The binder covers a surface of a bacterial YCII-related domain protein where a helix lies beside several strands, exposing small nonpolar side chains among polar and charged ones. The design is a 69-residue minibinder that meets this surface mainly with its second and third helices.

Target: MKKFIFFYFNSQLEKIRETVPSHIGYWNSHKFEYYKGGPFVDKTGGIIIFTADNTAQANKIISKDPFMIENLIAEYHLKEWI

Starting binder: NNHESKKEKKKRLMKEFEKLLEQAKKNGVTEEDIFWMEDYAEKFKEKGDEEEAIKMMRKMIKIIKKLLN

Predicted complex (target, then binder):
């Protein structure tokens, strides 16, 4: 298992808030070996660190995040981390 | 009054949510999730539409219970 950082900037903070329960439920429905994260202090985005077998799987995981599905992510980066 | 108004129900659900939030903090729920749960609660304390607030609080309560299960 490899660690990946999903580093994102959101738009539409009110819509983000409405989507939060689905977002939390989605990420926590996974049996990650490692799962941690936190928002930026200014609430403009956040970081989620999670485990996946490879980059293709990691991309698939983030693409199904309710924040992504609802088009609430203005910019994101996905990088493998140590 | 023996009937529970929507305002009273919102208040009761907020108390339940707050208890679950404290349990989540103690049981290793991520800082990101705790941040969003706290922000969610603050915004829905302020929400004027009681029925919508109740609906959204129930959705979050269900998620937290699942995390703690």
């Amino acid at each position: 298992m490899k660690k990946f950082i999903f580093f994102y900037f959101n738009s539409q903070l009110e819509k983000i808030r409405e989507t939060v329960p689905s977002h939390i439920g989605y990420w926590n429905s996974h049996k990650f070996e490692y799962y941690k994260g936190g928002p930026f202090v200014d609430k403009t985005g956040g970081i989620i660190i999670f485990t996946a077998d490879n980059t293709a799987q990691a991309n698939k995981i983030i693409s199904k995040d309710p924040f992504m599905i609802e088009n609430l992510i203005a910019e994101y980066h996905l990088k493998e981390w140590i | 009054n023996n009937h529970e108004s929507k305002k009273e129900k919102k208040k009761r659900l907020m108390k339940e949510f707050e208890k679950l939030l404290e349990q989540a903090k103690k049981n290793g729920v991520t800082e990101e999730d705790i941040f969003w749960m706290e922000d969610y609660a603050e915004k829905f304390k302020e929400k004027g539409d009681e029925e919508e607030a109740i609906k959204m609080m129930r959705k979050m309560i269900k998620i937290i219970k699942k995390l703690l299960n």

All structures and changes in binding here come from computation, not experiment. Each round applies swaps to the parent, the best binder so far.

## Round 1

Q: What does Asp33Phe, in the binder's second helix, do?

A: It ranks lower than the parent. Asp33 rests against target Ile24 and hydrogen-bonds to target Asn28. Phenylalanine cannot make that bond, which may be why the variant cannot be placed reliably.

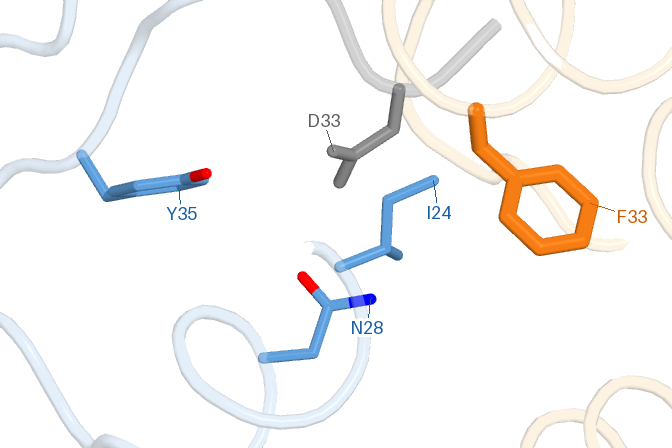
Asp33Phe, with the old side chain in gray, the new in orange, and target Ile24, Asn28 and Tyr35 in blue. Here and below, any dashes link polar atoms that lie close in one sampled model; the text counts only contacts that most of the models share.

## Round 2

Q: How does Tyr40Phe, further along that helix, fare?

A: It scores below the parent. Tyr40 lies against target Val20 and Pro21, and the variant's position is uncertain. These nonpolar contacts do not explain why losing a hydroxyl matters here.

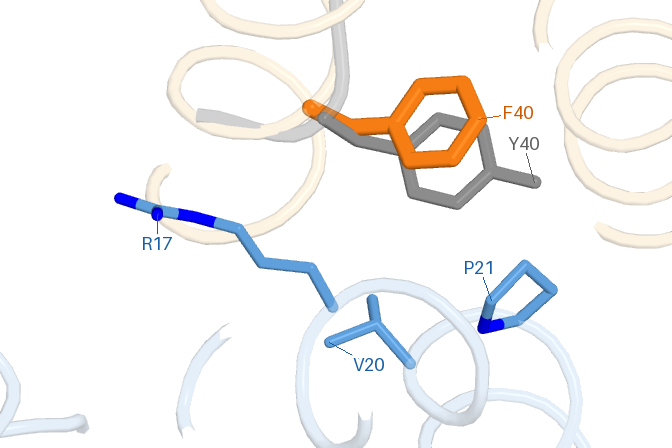
Tyr40Phe beside target Arg17, Val20 and Pro21.

## Round 3

Q: What follows from Leu67Trp, near the end of the third helix?

A: The variant is far less likely to bind, by the model. Leu67 touches target Asn28. The bulkier tryptophan may not fit, though there is no dependable pose to check.

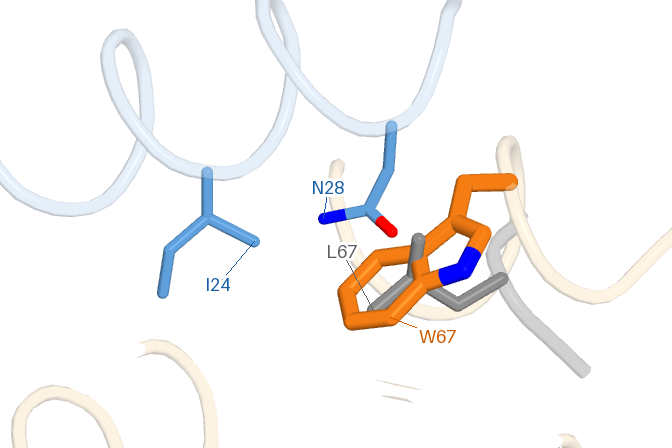
Leu67Trp near target Ile24 and Asn28.

## Round 4

Q: How does Glu31Thr/Met37Leu/Lys59Asn/Leu67Ile, spanning both helices, compare?

A: It ranks far lower and docks without confidence. In the parent, Glu31 grazes target Gly37, while Met37, Lys59 and Leu67 meet target Ile24, Pro21 and Asn28, respectively. No single swap can be blamed.

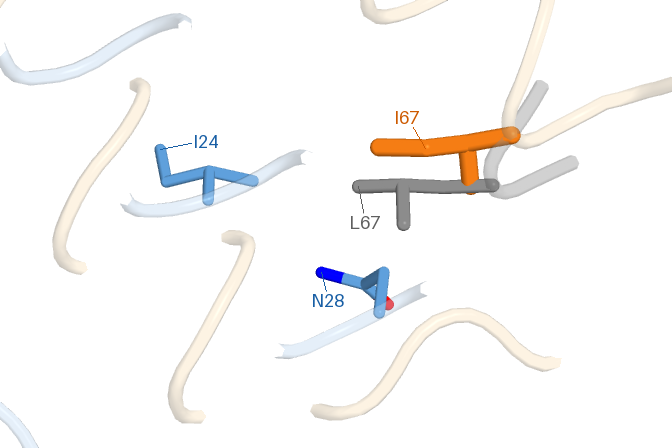
Leu67Ile near target Ile24 and Asn28.

## Round 5

Q: What about Met60Leu in the third helix?

A: This is a poorer predicted binder, with no settled pose. Met60 covers target Pro21 and Ile24, and shorter, branched leucine may follow that surface less well than flexible methionine.

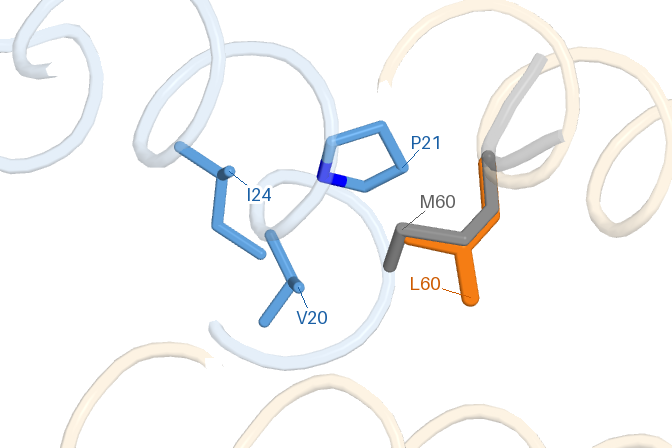
Met60Leu beside target Val20, Pro21 and Ile24.

## Round 6

Q: What happens with Glu32Gln/Phe35Glu/Lys59Glu/Ile63Met, across both helices?

A: It scores far below the parent and cannot be placed reliably. Glu32 lay along target Gly37 to Pro39, Phe35 against target Pro39 and Lys43, and both Lys59 and Ile63 on target Pro21. Putting carboxylates against prolines is plausibly costly, but the effects cannot be separated.

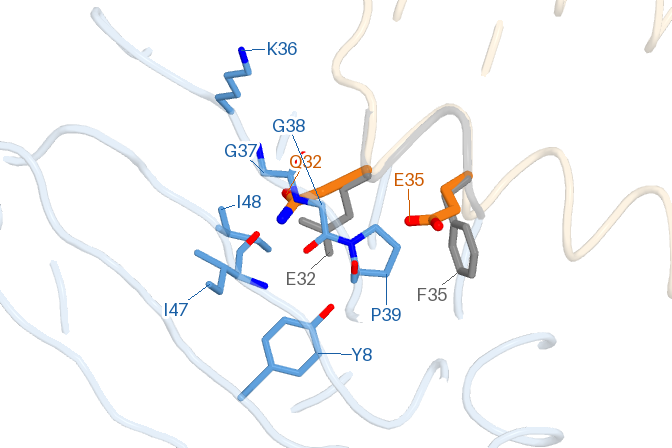
Glu32Gln/Phe35Glu overlaid on the parent's pose, with target Tyr8, Lys36, Gly37, Gly38, Pro39, Ile47 and Ile48.

## Round 7

Q: How does Thr30Asn/Asp39Gly/Lys43Ala/Phe44Met, in the second helix and the loop before it, fare?

A: It ranks far higher and becomes the parent. Thr30 only leaned on target Tyr35, whereas Asn30 also hydrogen-bonds to the backbone of target Lys36 and Gly37, as suits an amide beside a strand. Gly39 gives up salt bridges to target Arg17 and Lys43, while binder Ala43 removes a positive charge close to that arginine. Neither residue at 44 makes steady contact.

Elsewhere, binder Glu32 loses its backbone bond to target Gly37 but now touches target Tyr8 and His23, and Asp33 gains a hydrogen bond to target Tyr35. New bonds and less repulsion may both help, but this round isolates neither.

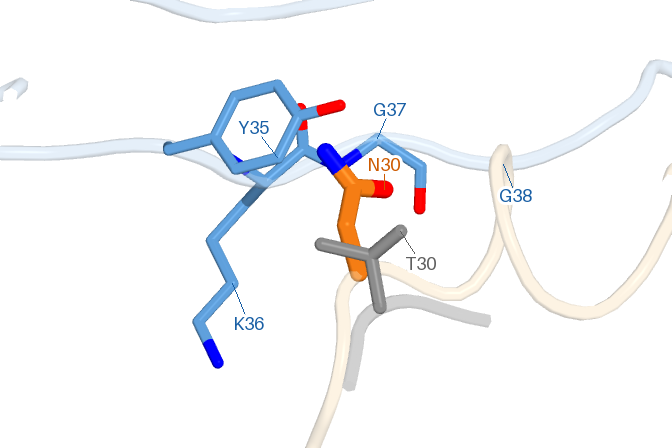
Thr30Asn beside target Tyr35, Lys36, Gly37 and Gly38.

## Round 8

Q: What does Glu32Phe, early in the second helix, do?

A: The modelled interface deteriorates sharply. Glu32 hydrogen-bonds to target Tyr8 and His23, while phenylalanine merely lies on target Lys36, Gly37 and Gly38. Binder Asn30 also loses its bond to target Lys36. The site appears to need a polar tip.

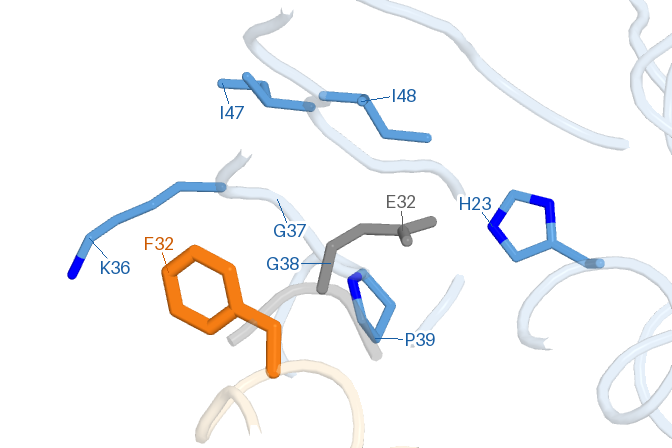
Glu32Phe among target His23, Lys36, Gly37, Gly38, Pro39, Ile47 and Ile48.

## Round 9

Q: Where does Asn30Leu/Asp33Phe/Tyr40Ile/Lys59Trp rank?

A: Far lower, with no trustworthy pose. Nonpolar side chains at 30 and 33 cannot keep the hydrogen bonds to the target's strand and Asn28, a plausible cost. The other swaps reshape residues touching target Pro21 and may contribute.

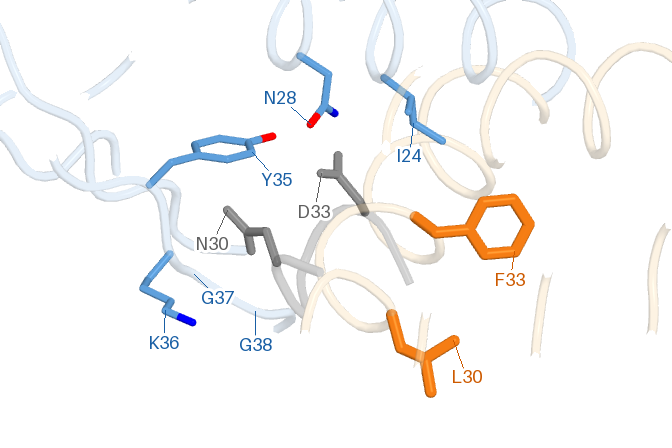
Asn30Leu/Asp33Phe overlaid on the parent's pose, with target Ile24, Asn28 and Tyr35 to Gly38.

## Round 10

Q: How does Ile63Asn, in the third helix, compare?

A: The model makes it less likely to bind. Isoleucine sits on target Pro21 and Ile24, whereas asparagine hydrogen-bonds to that proline's backbone. The bond apparently does not repay the lost nonpolar packing.

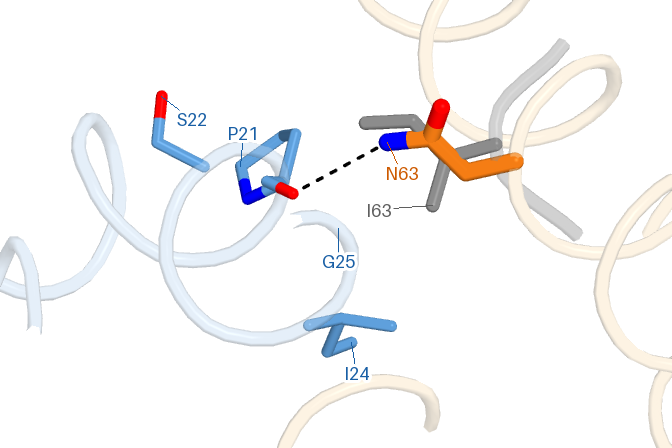
Ile63Asn beside target Pro21, Ser22, Ile24 and Gly25.

## Round 11

Q: What comes of Glu31Lys/Glu32Met/Phe35Leu/Met37Lys, all in the second helix?

A: A much poorer predicted binder, whose placement is unresolved. Glu31 only brushed the target, but the other swaps remove Glu32's bonding carboxylate, take the ring off target Pro39 and put charge where Met37 met target Ile24. Any could contribute.

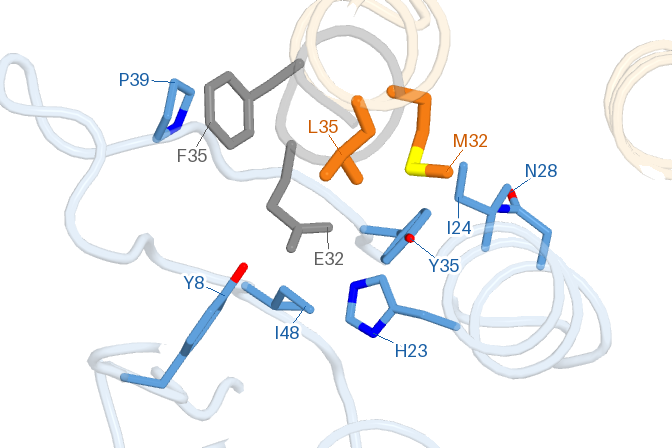
Glu32Met/Phe35Leu overlaid on the parent's pose, with target Tyr8, His23, Ile24, Asn28, Tyr35, Pro39 and Ile48.

## Round 12

Q: What does Tyr40Phe do in the current parent?

A: The modelled interface improves, and the swap is kept. The ring still rests on target Val20 and Pro21. Elsewhere, binder Lys47 gains a salt bridge to target Glu18, Met56 reaches that same residue, and Asp33 regains target Ile24. Since this swap ranked lower in round 2, its effect seems to depend on the swaps from round 7.

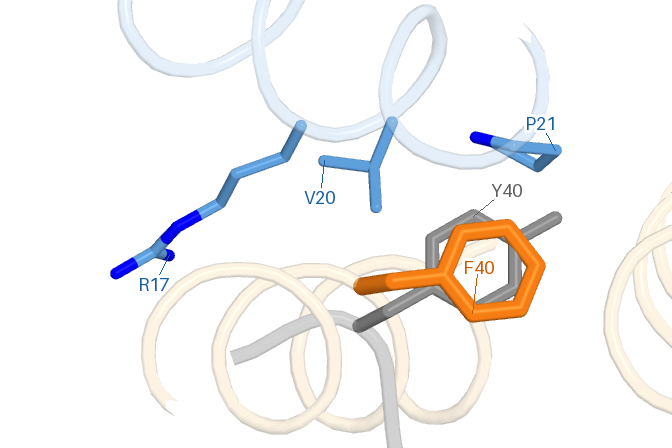
Tyr40Phe beside target Arg17, Val20 and Pro21.

## Round 13

Q: How does Glu32Tyr fare?

A: It scores below the parent. Tyrosine keeps the hydrogen bonds to target Tyr8 and His23, but binder Asn30 trades its bonds to the backbone of target Lys36 and Gly37 for the backbone of target Tyr35. The larger ring may displace the neighbouring loop.

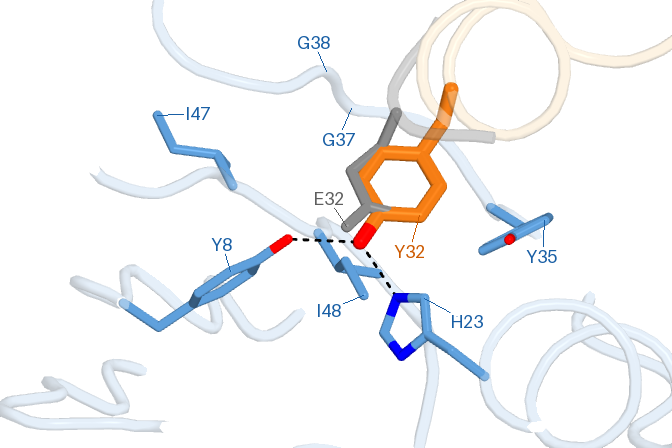
Glu32Tyr among target Tyr8, His23, Tyr35, Gly37, Gly38, Ile47 and Ile48.

## Round 14

Q: What happens with Asn30Met/Glu31His/Trp36Thr/Ile63Gln?

A: Binding becomes far less likely, by the model, and no clear pose emerges. Trp36 hydrogen-bonds to target Tyr8 and nestles among target Asn10, Ile16, Val20 and Phe67, a space threonine probably cannot fill. The swaps also remove Asn30's amide and make position 63 polar, so the cause is not isolated.

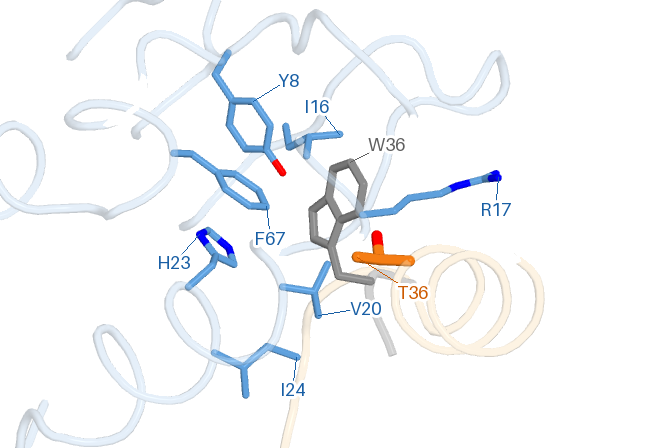
Trp36Thr overlaid on the parent's pose, with target Tyr8, Ile16, Arg17, Val20, His23, Ile24 and Phe67.

## Round 15

Q: How does Glu32Gln/Asp33Thr/Phe40Tyr/Met56Ile compare?

A: It ranks far lower, with uncertain docking. It replaces the hydrogen-bonding carboxylates at 32 and 33, reverses round 12 and alters the methionine touching target Glu18. Each swap's share is unknown.

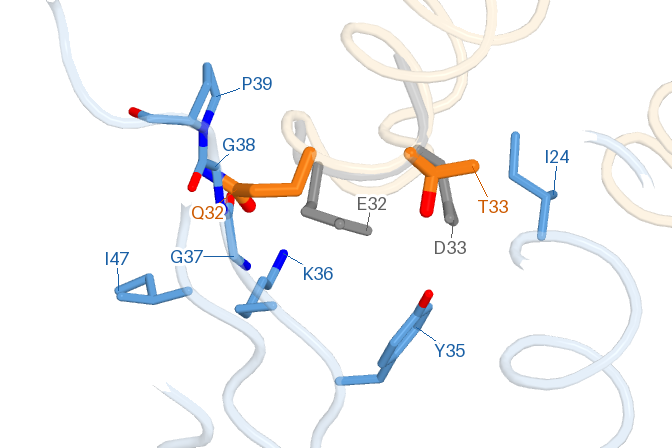
Glu32Gln/Asp33Thr overlaid on the parent's pose, with target Ile24, Tyr35 to Pro39, and Ile47.

## Round 16

Q: What does Gly39Asp, restoring a starting residue in the second helix, do?

A: It scores far below the parent. Glycine only skims target Arg17, while aspartate forms salt bridges with target Arg17 and Lys43. However, binder Asn30 loses its bonds to target Lys36 and Gly37, and Trp36 its bond to target Tyr8. The salt bridges may pull the binder out of a more favorable position.

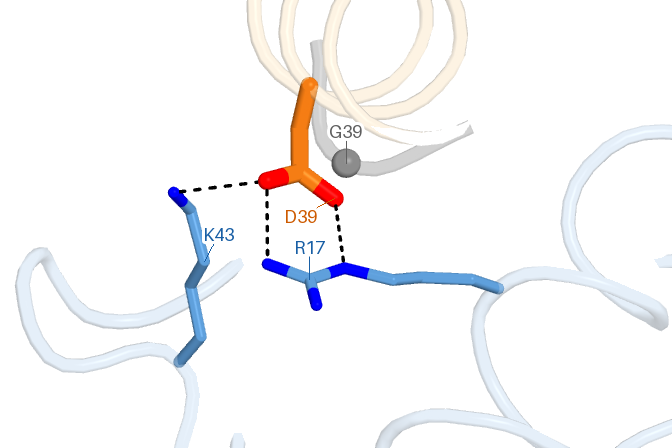
Gly39Asp near target Arg17 and Lys43.

## Round 17

Q: What follows from Asp33Ala?

A: The modelled interface deteriorates greatly. Alanine still touches target Ile24 but cannot hydrogen-bond to target Asn28 and Tyr35, and binder Asn30 again loses its bonds to target Lys36 and Gly37. Aspartate seems to hold this polar network in place.

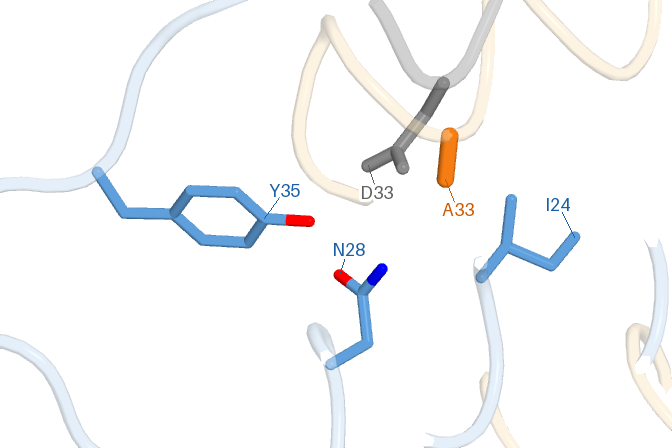
Asp33Ala beside target Ile24, Asn28 and Tyr35.

## What the target wants

The best design comes from round 12, carries Thr30Asn/Asp39Gly/Tyr40Phe/Lys43Ala/Phe44Met and ranks far higher than the start, with a confidently predicted interface.

Final binder: NNHESKKEKKKRLMKEFEKLLEQAKKNGVNEEDIFWMEGFAEAMKEKGDEEEAIKMMRKMIKIIKKLLN

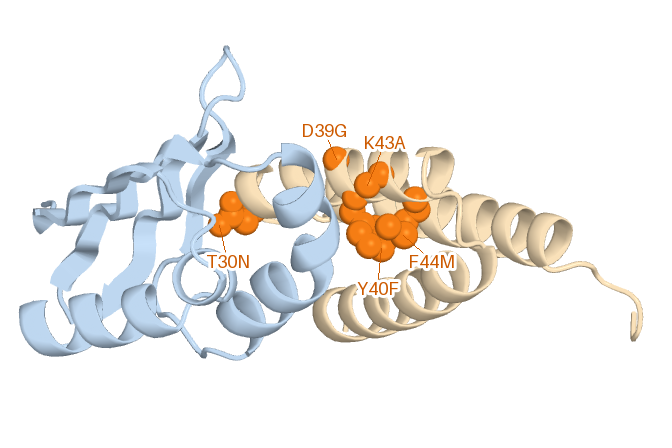
The final complex, with the target pale blue, the binder pale orange and side chains that differ from the start as orange spheres.

The predictions favor a polar cluster facing the target's strands: binder Asn30 bonding to the backbone of target Lys36 and Gly37, Glu32 to target Tyr8 and His23, and Asp33 to target Asn28 and Tyr35. Along the target's helix they favor nonpolar cover, with binder Trp36 and Phe40 around target Val20, and Met60 and Ile63 over target Pro21 and Ile24. Binder Phe35, Met37 and Leu67 extend the packing, though positions 30, 35, 36 and 37 were never changed alone.

Near target Arg17, the preferred design has glycine at 39 and alanine at 43, of which only the glycine was tested separately. The predictions disfavor nonpolar side chains at 32 or 33, tyrosine at 32, leucine at 60, asparagine at 63 and tryptophan at 67. They also disfavor aspartate at 39, whose salt bridges come with the loss of hydrogen bonds elsewhere.